Designing an antibody Fv against Arabidopsis Glutaredoxin-C10

The target is the glutaredoxin domain of Arabidopsis thaliana Glutaredoxin-C10: ESKIGRLISEHPVIIFTRFSSCCMCHVMKKLLSTVGVHPTVIEIDDGEIAYLAVEAAPVLFIGGTCVGGFESLVALHLSGQLIPRLVEVGALW

The starting antibody Fv is: VH: QITLKESGPTLVKPTQTLTLTCTFSGFSLSELPVAVSWIRQPPGKALEWLASIDGNDHKRYNPSLKSRLTVTKDTSKNQVVLTMTNMDPVDTATYYCARSNRRILSYWGQGTLVTVSS VL: DIQMTQSPSSLSTSVGDRVTITCRASQDIDDDLAWYQQKPGKAPKLLIYDATKLQSGVASRFSGSGSGTDFTFTISSLQPEDVATYFCQQSYSDSLTFGQGTKLEIK

The predicted pose of the binder on its target:
């Protein structure tokens, strides 16, 4: 089991980012905070990004499932699916 | 109208296991996001959160007490059960169950005093 | 765990006075803070959530302010029925923690 795979399984809401100070990471954290969730944020390098098989950082995982970046998070929220997913994985209770 | 009520023994001997039942009405654990939480308060002292359980059976425990606590639910009966092992006189407290939403405890039971002594 | 420190531990003041109680968190908890009132022999009653929002049915003389680590609870004009112990509680983490309480009495 890889370190990244373990982090995904251990944290219901986790963001992987190149730089925790990046603008997109901040706005993703803020959106989640407004619904009452405080994600785990992990800085990763280019090799770790490649391992995740994702297009770009920052990338959000909820309950082990890749949601994507900020635009994907916003889409999930606007479709009304964000809160039910957060409840399902135990991040909201 | 939302109500919760704690039931169980009021006197327990040291080393015994305490089992408390929270029976509630006016809501169901199937109405997410909502959980039932257990909180205790030793006489004249601060509140201490013990455990929480939601409708998806996600359970949370106070880390300092986790080895002694088990929380379970019966959604059809609107009941949540707390079990606490190896009771000690320092565990003497009023035990409350409460309805929580996003970690805020908006509705509380009346509480039940549990005394642990020989 | 996030530690919540209240001050003062007790306070005695007169009917009609403004009462201020503070609560400090050991880390930034955004506005995820609740205030409860507990009268002797009774369960706590939620007064304020999300640091500033008044719970339905709660008198408007109660208010809350602050964000981050420093929070204030205010009773604008103390009434006789406000004699109680007041607690803050962080709602930020899954490991809920409470302040030690402030016992409010009337002179």

The site centres on W93, the last residue of the target sequence, which is surrounded by heavy P33, A35, S52, R60 and R103 and light D94 and L96. The heavy chain also meets target V87 to G90, where a helix runs into a loop, while the light chain reaches target S33 and H38. Numbering is sequential along each chain. All structures and binding effects here are computed, not measured.

1. The first step replaces S with Y at heavy position 52 and Y with T at light position 92. The modelled interaction gets far weaker. In the starting design, heavy S52 lies against target W93 and light Y92 against target H38; the variant cannot be placed reliably. Tyrosine may crowd the space around W93, or threonine may cover H38 poorly. The starting sequence remains the working design.

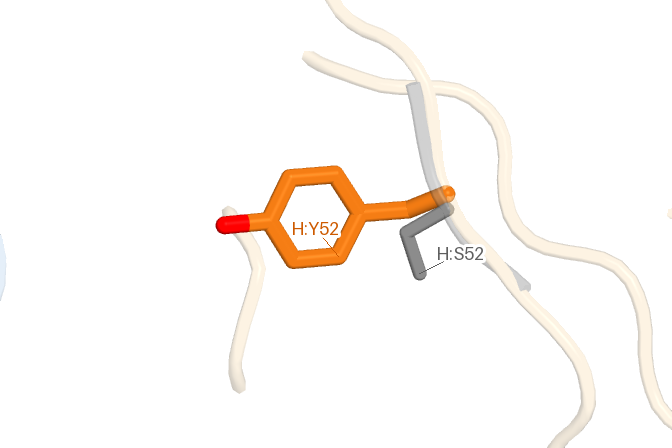
S to Y at heavy 52, with the old binder laid onto the new pose, shows the old side chain in gray and the new in orange; target residues, blue in close-ups, are too distant to be drawn. The close-ups each come from a single predicted structure, whose polar contacts are dashed; the description keeps to bonds found in a majority of the models.

2. With R to F at heavy position 60 and N to E at heavy position 101, the Fv is expected to be a stronger binder. Heavy R60, in CDR-H2, hydrogen-bonds to the backbone of target G90 and touches W93. Phenylalanine gives up that bond and rests against both residues, plausibly because a flat ring suits an exposed glycine and an indole. Heavy 101 only grazes W93 either way, but its CDR-H3 neighbours engage further: S100 now touches W93, and R103 forms a backbone hydrogen bond with it. Either replacement could be responsible, and both carry forward.

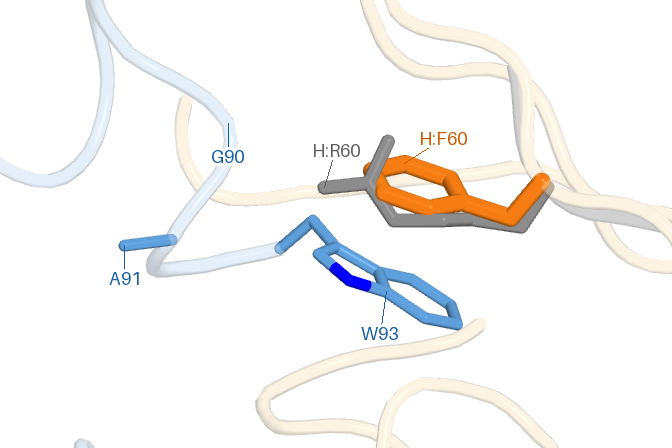
R to F at heavy 60, with target G90, A91 and W93.

3. Next come P to Y at heavy position 33 and D to F at heavy position 54. The modelled interaction becomes much weaker. Heavy P33 sits against the hydrophobic target residues V87 and L92, while heavy D54 only brushes V87 and W93. No dependable arrangement emerges for the variant. The added rings may not fit, or CDR-H1 may need proline's rigidity.

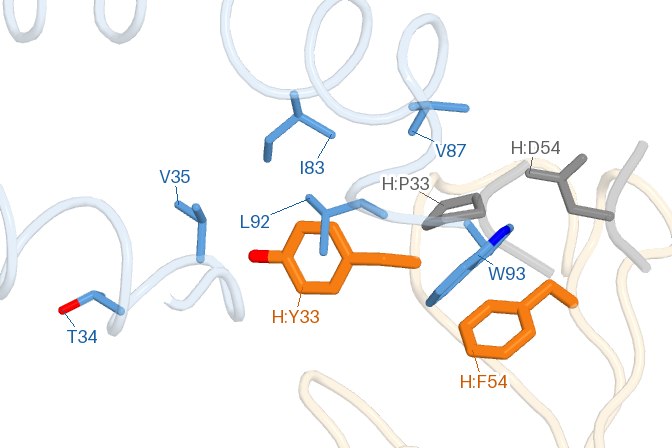
P to Y at heavy 33 and D to F at heavy 54, with target residues including V87, L92 and W93.

4. Combining F to W at heavy position 60 with E to N at heavy position 101 leaves the modelled interaction about the same. Tryptophan covers target G90 and W93 as phenylalanine does, and heavy 101 stays peripheral. Elsewhere, heavy H58 loses its packing against target E88, heavy S100 draws away from W93, and light D30 loses its hydrogen bond to target S33. The larger ring seems tolerated, but the working design is unchanged.

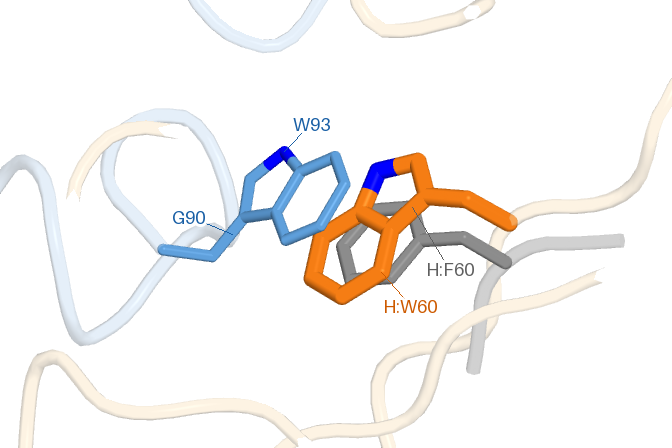
F to W at heavy 60, with target G90 and W93.

5. This step makes F to Y at heavy position 60 and S to A at heavy position 100. The result is expected to be a far weaker binder. Both original residues touch target W93, and heavy F60 also covers G90. Chemically, one site gains a hydroxyl and the other loses one, yet the new complex is too uncertain to show which change matters.

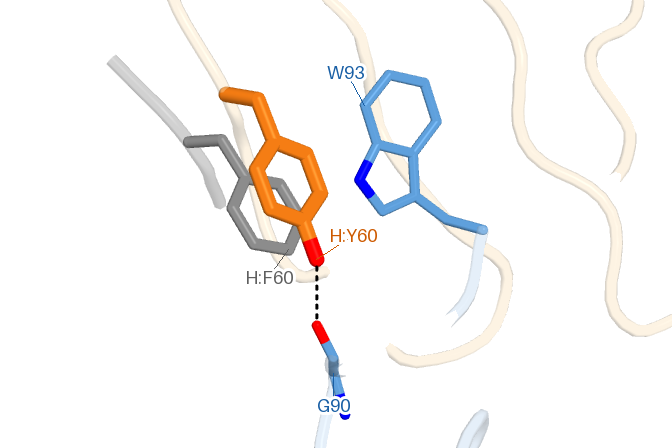
F to Y at heavy 60, with target G90 and W93.

6. With F to W at heavy position 60 and D to S at light position 32, the modelled interaction gets slightly stronger. Tryptophan maintains contact with target G90 and W93, and serine, in CDR-L1, preserves the hydrogen bond to target H38 without a negative charge. Heavy S100 loosens from W93. These contacts do not clearly explain the small gain. Both replacements enter the working design.

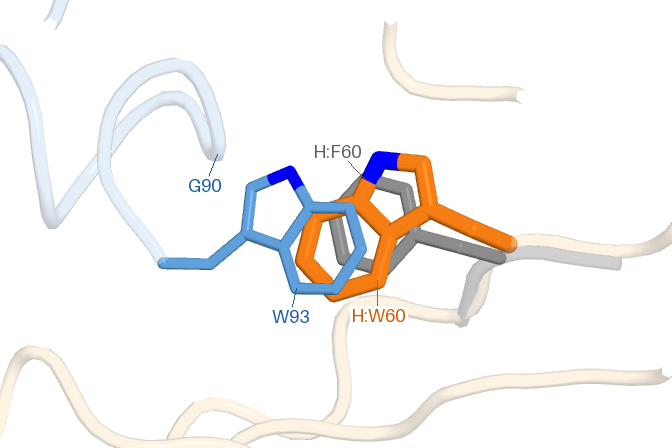
F to W at heavy 60, shown beside target G90 and W93.

7. The replacements are H to Y at heavy position 58 and D to V at light position 94. A much weaker binder is expected. Heavy H58 hydrogen-bonds to the backbone of target E88 and lies along E88, V89 and G90; tyrosine retains only V89 and G90. Light D94 both touches and hydrogen-bonds to target W93, whereas valine merely skims G90 and W93. Heavy P33 shifts from target V87 to I83, heavy W49 reaches W93, and heavy W60 bonds to the G90 backbone. These gains apparently cannot offset the lost polar contacts.

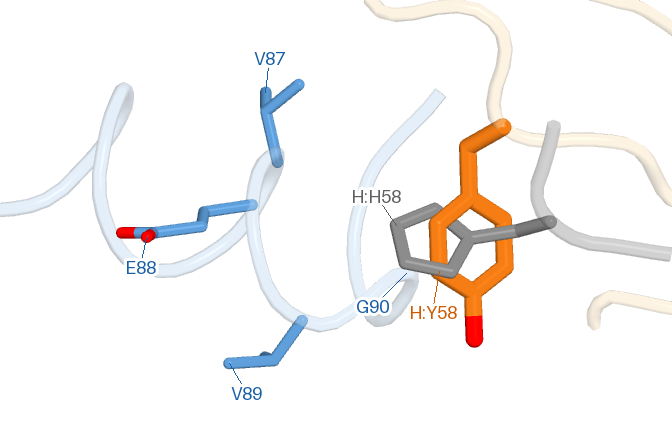
H to Y at heavy 58, with target V87, E88, V89 and G90.

8. After W to Y at heavy position 60 and S to A at heavy position 100, the modelled interaction is far weaker. Heavy W60 covers target G90 and W93 in the working design, where heavy S100 hardly reaches W93. The variant has no trustworthy placement. This echoes step 5, again without separating the two replacements.

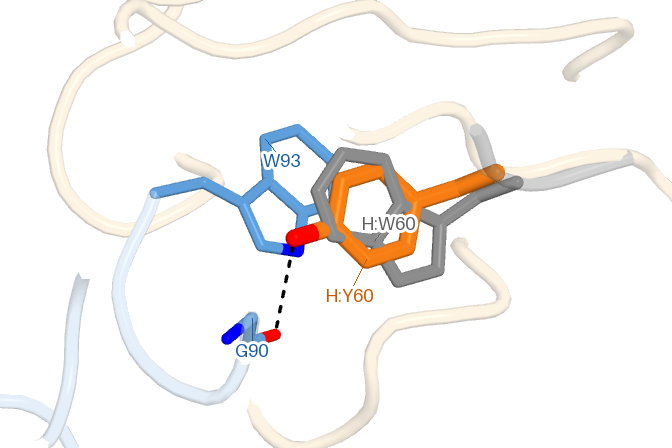
W to Y at heavy 60, with target G90 and W93.

9. Here S to A at heavy position 100 accompanies S to D at light position 32. Predicted binding is essentially unchanged. Alanine settles against target W93, and aspartate keeps the hydrogen bond to target H38. Light D30 also bonds to H38, and heavy P33 reaches target I83, without a net benefit. Since alanine is tolerated here, the losses in steps 5 and 8 probably involve heavy Y60, alone or in combination with it. Neither replacement is kept.

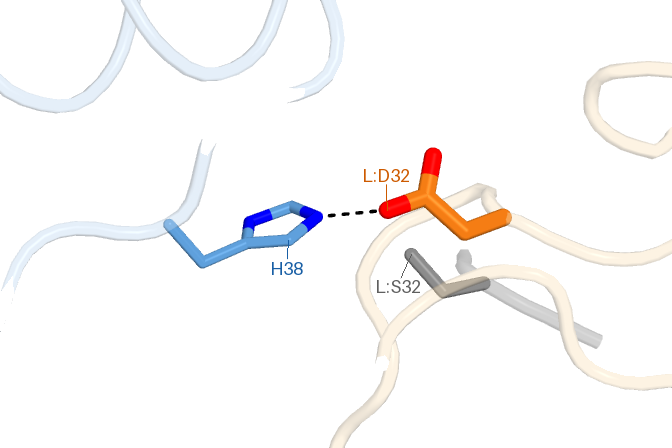
S to D at light 32, with target H38.

10. The step pairs W to I at heavy position 60 with R to M at heavy position 102, and the modelled interaction weakens sharply. Heavy W60 had covered target G90 and W93, while heavy R102 had formed a backbone-to-backbone hydrogen bond with W93. The new contacts cannot be assigned. Branched isoleucine may be a poor substitute for a flat ring; methionine could keep a backbone bond, but losing the charge might alter CDR-H3.

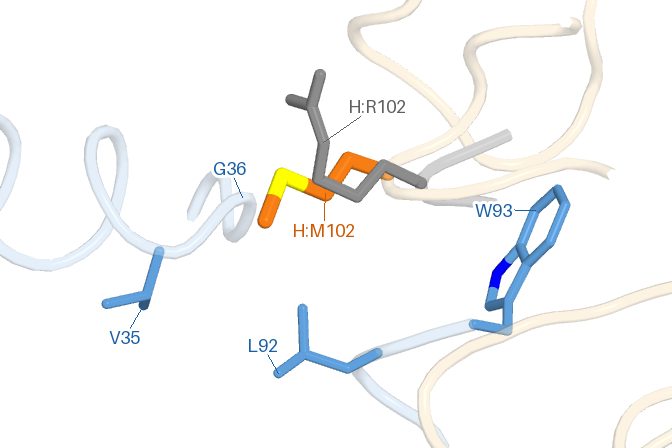
R to M at heavy 102, with target V35, G36, L92 and W93.

11. With W to R at heavy position 60 and S to N at light position 32, the Fv is expected to be a weaker binder. Arginine recovers its hydrogen bond to the target G90 backbone and touches W93, but does not lie against G90 as the ring does. Asparagine still bonds to target H38, and heavy N56 gains a bond to the V87 backbone. Ring packing may be worth more here than added hydrogen bonds.

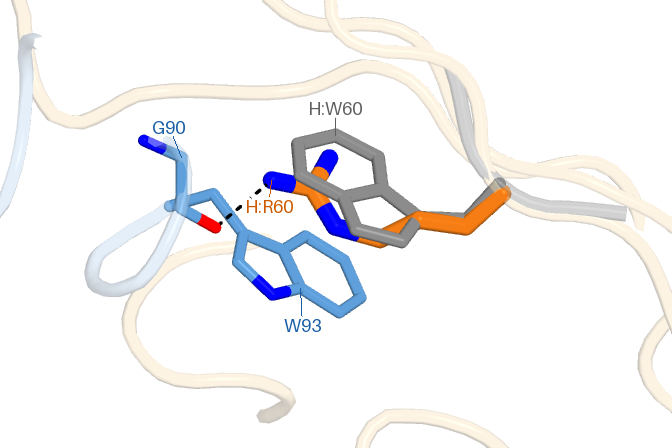
W to R at heavy 60, with target G90 and W93.

12. Now W to R at heavy position 60 comes with Y to R at light position 92. The modelled interaction gets weaker. Heavy R60 again trades packing against target G90 for a hydrogen bond, while light R92 keeps contact with target H38 and adds a bond to it. Heavy N56, S100 and R102 gain contacts, and heavy P33 leaves target V87. Heavy R60 is common to this loss and the previous one, making it the likelier cause.

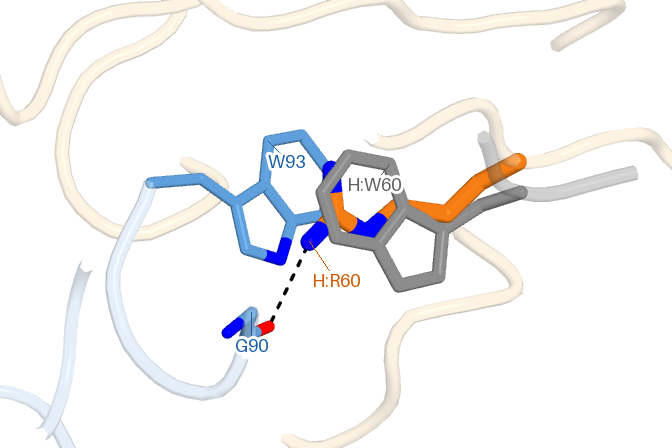
W to R at heavy 60, shown beside target G90 and W93.

13. Making W to L at heavy position 60 and Y to N at light position 92 gives what is expected to be a far weaker binder. One aromatic ring is removed from target G90 and W93, and another from H38. The smaller side chains may leave these surfaces poorly covered, though the resulting geometry is too doubtful to confirm it.

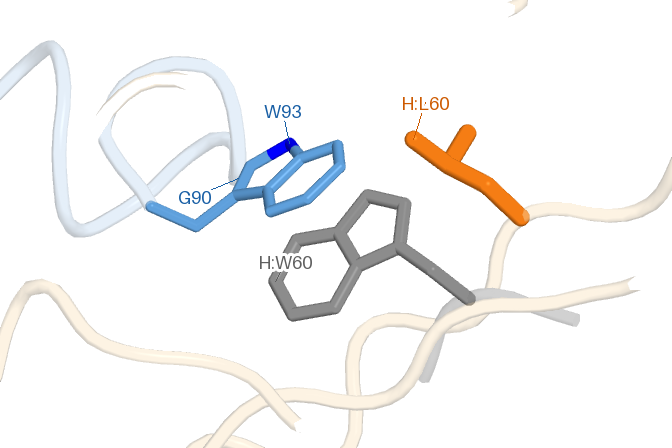
W to L at heavy 60, with target G90 and W93.

14. Following P to I at heavy position 33 and S to D at heavy position 52, the modelled interaction gets much weaker. Heavy P33 had touched target V87, L92 and W93, and heavy S52 had bordered W93. The variant finds no reliable fit. Isoleucine may change the loop's shape, and a charge buried beside the indole could be costly.

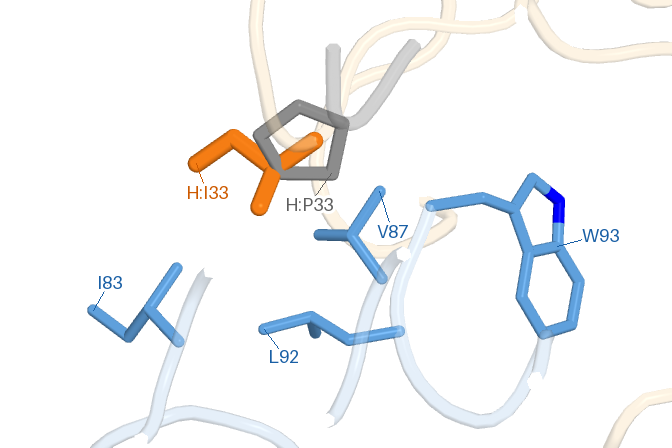
P to I at heavy 33, with target I83, V87, L92 and W93.

15. This step makes S to T at heavy position 100 and E to N at heavy position 101. The modelled interaction gets stronger. Threonine sits against target W93 where serine scarcely reached, plausibly because its extra methyl group fills a small gap. Heavy 101 remains marginal, while heavy R103 gains a hydrogen bond to the target A91 backbone. The contacts point to threonine, although its effect is not isolated. Both replacements join the working design.

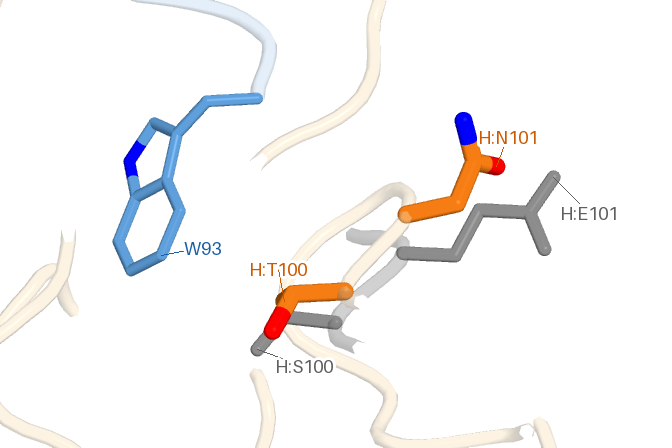
S to T at heavy 100 and E to N at heavy 101, with target W93.

16. With W to Y at heavy position 60 and N to D at heavy position 101, a weaker binder is expected. Tyrosine bonds to the target G90 backbone and touches W93 but, like arginine, gives up packing against G90. Heavy 101 still only grazes W93. Heavy H58, heavy R102 and light Y92 gain contacts, while heavy P33 loses target V87 and light S32 loses its bond to H38. Covering G90 again seems preferable to bonding with it.

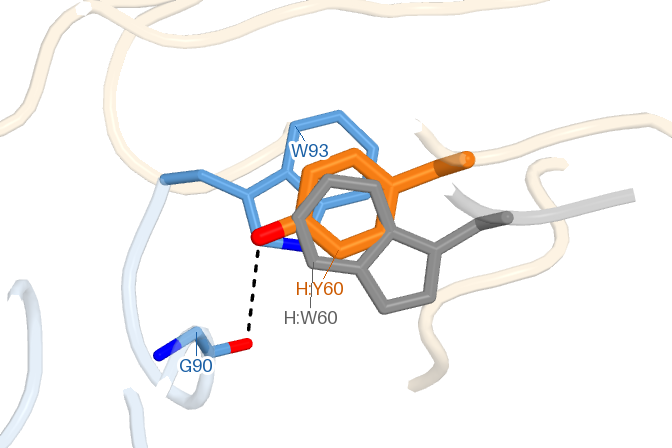
W to Y at heavy 60, shown beside target G90 and W93.

17. The replacements S to G at heavy position 106 and S to D at light position 32 leave the modelled interaction about as strong as before. Heavy 106 has no persistent target contact in either form, and light 32 bonds to target H38 either way. Heavy L32 reaches target P84 and light D30 reaches H38, while heavy P33 loses V87. The working design stands.

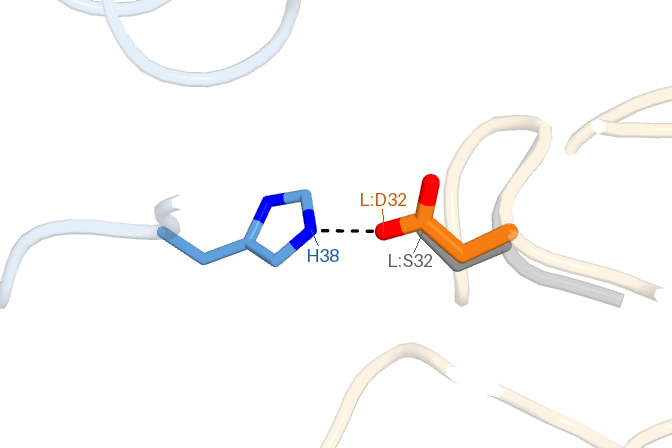
S to D at light 32, shown beside target H38.

The best design is the one from step 15, expected to be a far stronger binder than the start, with moderate confidence in its predicted interface. Its net replacements are R to W at heavy position 60, S to T at heavy position 100 and D to S at light position 32.

Its sequence is: VH: QITLKESGPTLVKPTQTLTLTCTFSGFSLSELPVAVSWIRQPPGKALEWLASIDGNDHKWYNPSLKSRLTVTKDTSKNQVVLTMTNMDPVDTATYYCARTNRRILSYWGQGTLVTVSS VL: DIQMTQSPSSLSTSVGDRVTITCRASQDIDDSLAWYQQKPGKAPKLLIYDATKLQSGVASRFSGSGSGTDFTFTISSLQPEDVATYFCQQSYSDSLTFGQGTKLEIK

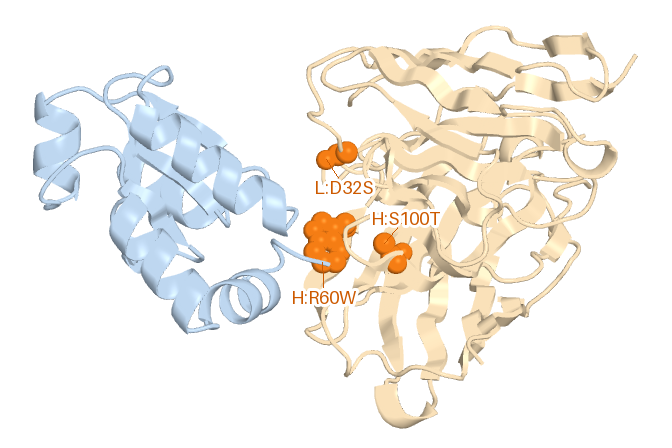
The whole final complex shows the target in pale blue and the binder in pale orange, with side chains that differ from the start as orange spheres.

The predictions favor a close enclosure of target W93. At heavy 60 they favor W or F, covering both G90 and W93, and at heavy 100 a compact side chain, with T in the best design. Small heavy A35 and S52, light L96, the hydrogen-bonding light D94 and the backbones of heavy R102 and R103 complete the enclosure. Around it, they favor keeping heavy P33 against target V87 and L92, heavy H58 bonded to the E88 backbone, and light Y92 against H38. Light 32 suits a small hydrogen-bonding residue, with little separating S from D.

The predictions argue against R, Y, I or L at heavy 60, bulk or charge at heavy 52, and giving up heavy P33, the light Y92 ring or the hydrogen bonds of heavy H58 and light D94. Each of these cautions is inferred from paired replacements. On this surface, the predictions favor snug packing that preserves the surrounding hydrogen bonds over simply adding contacts.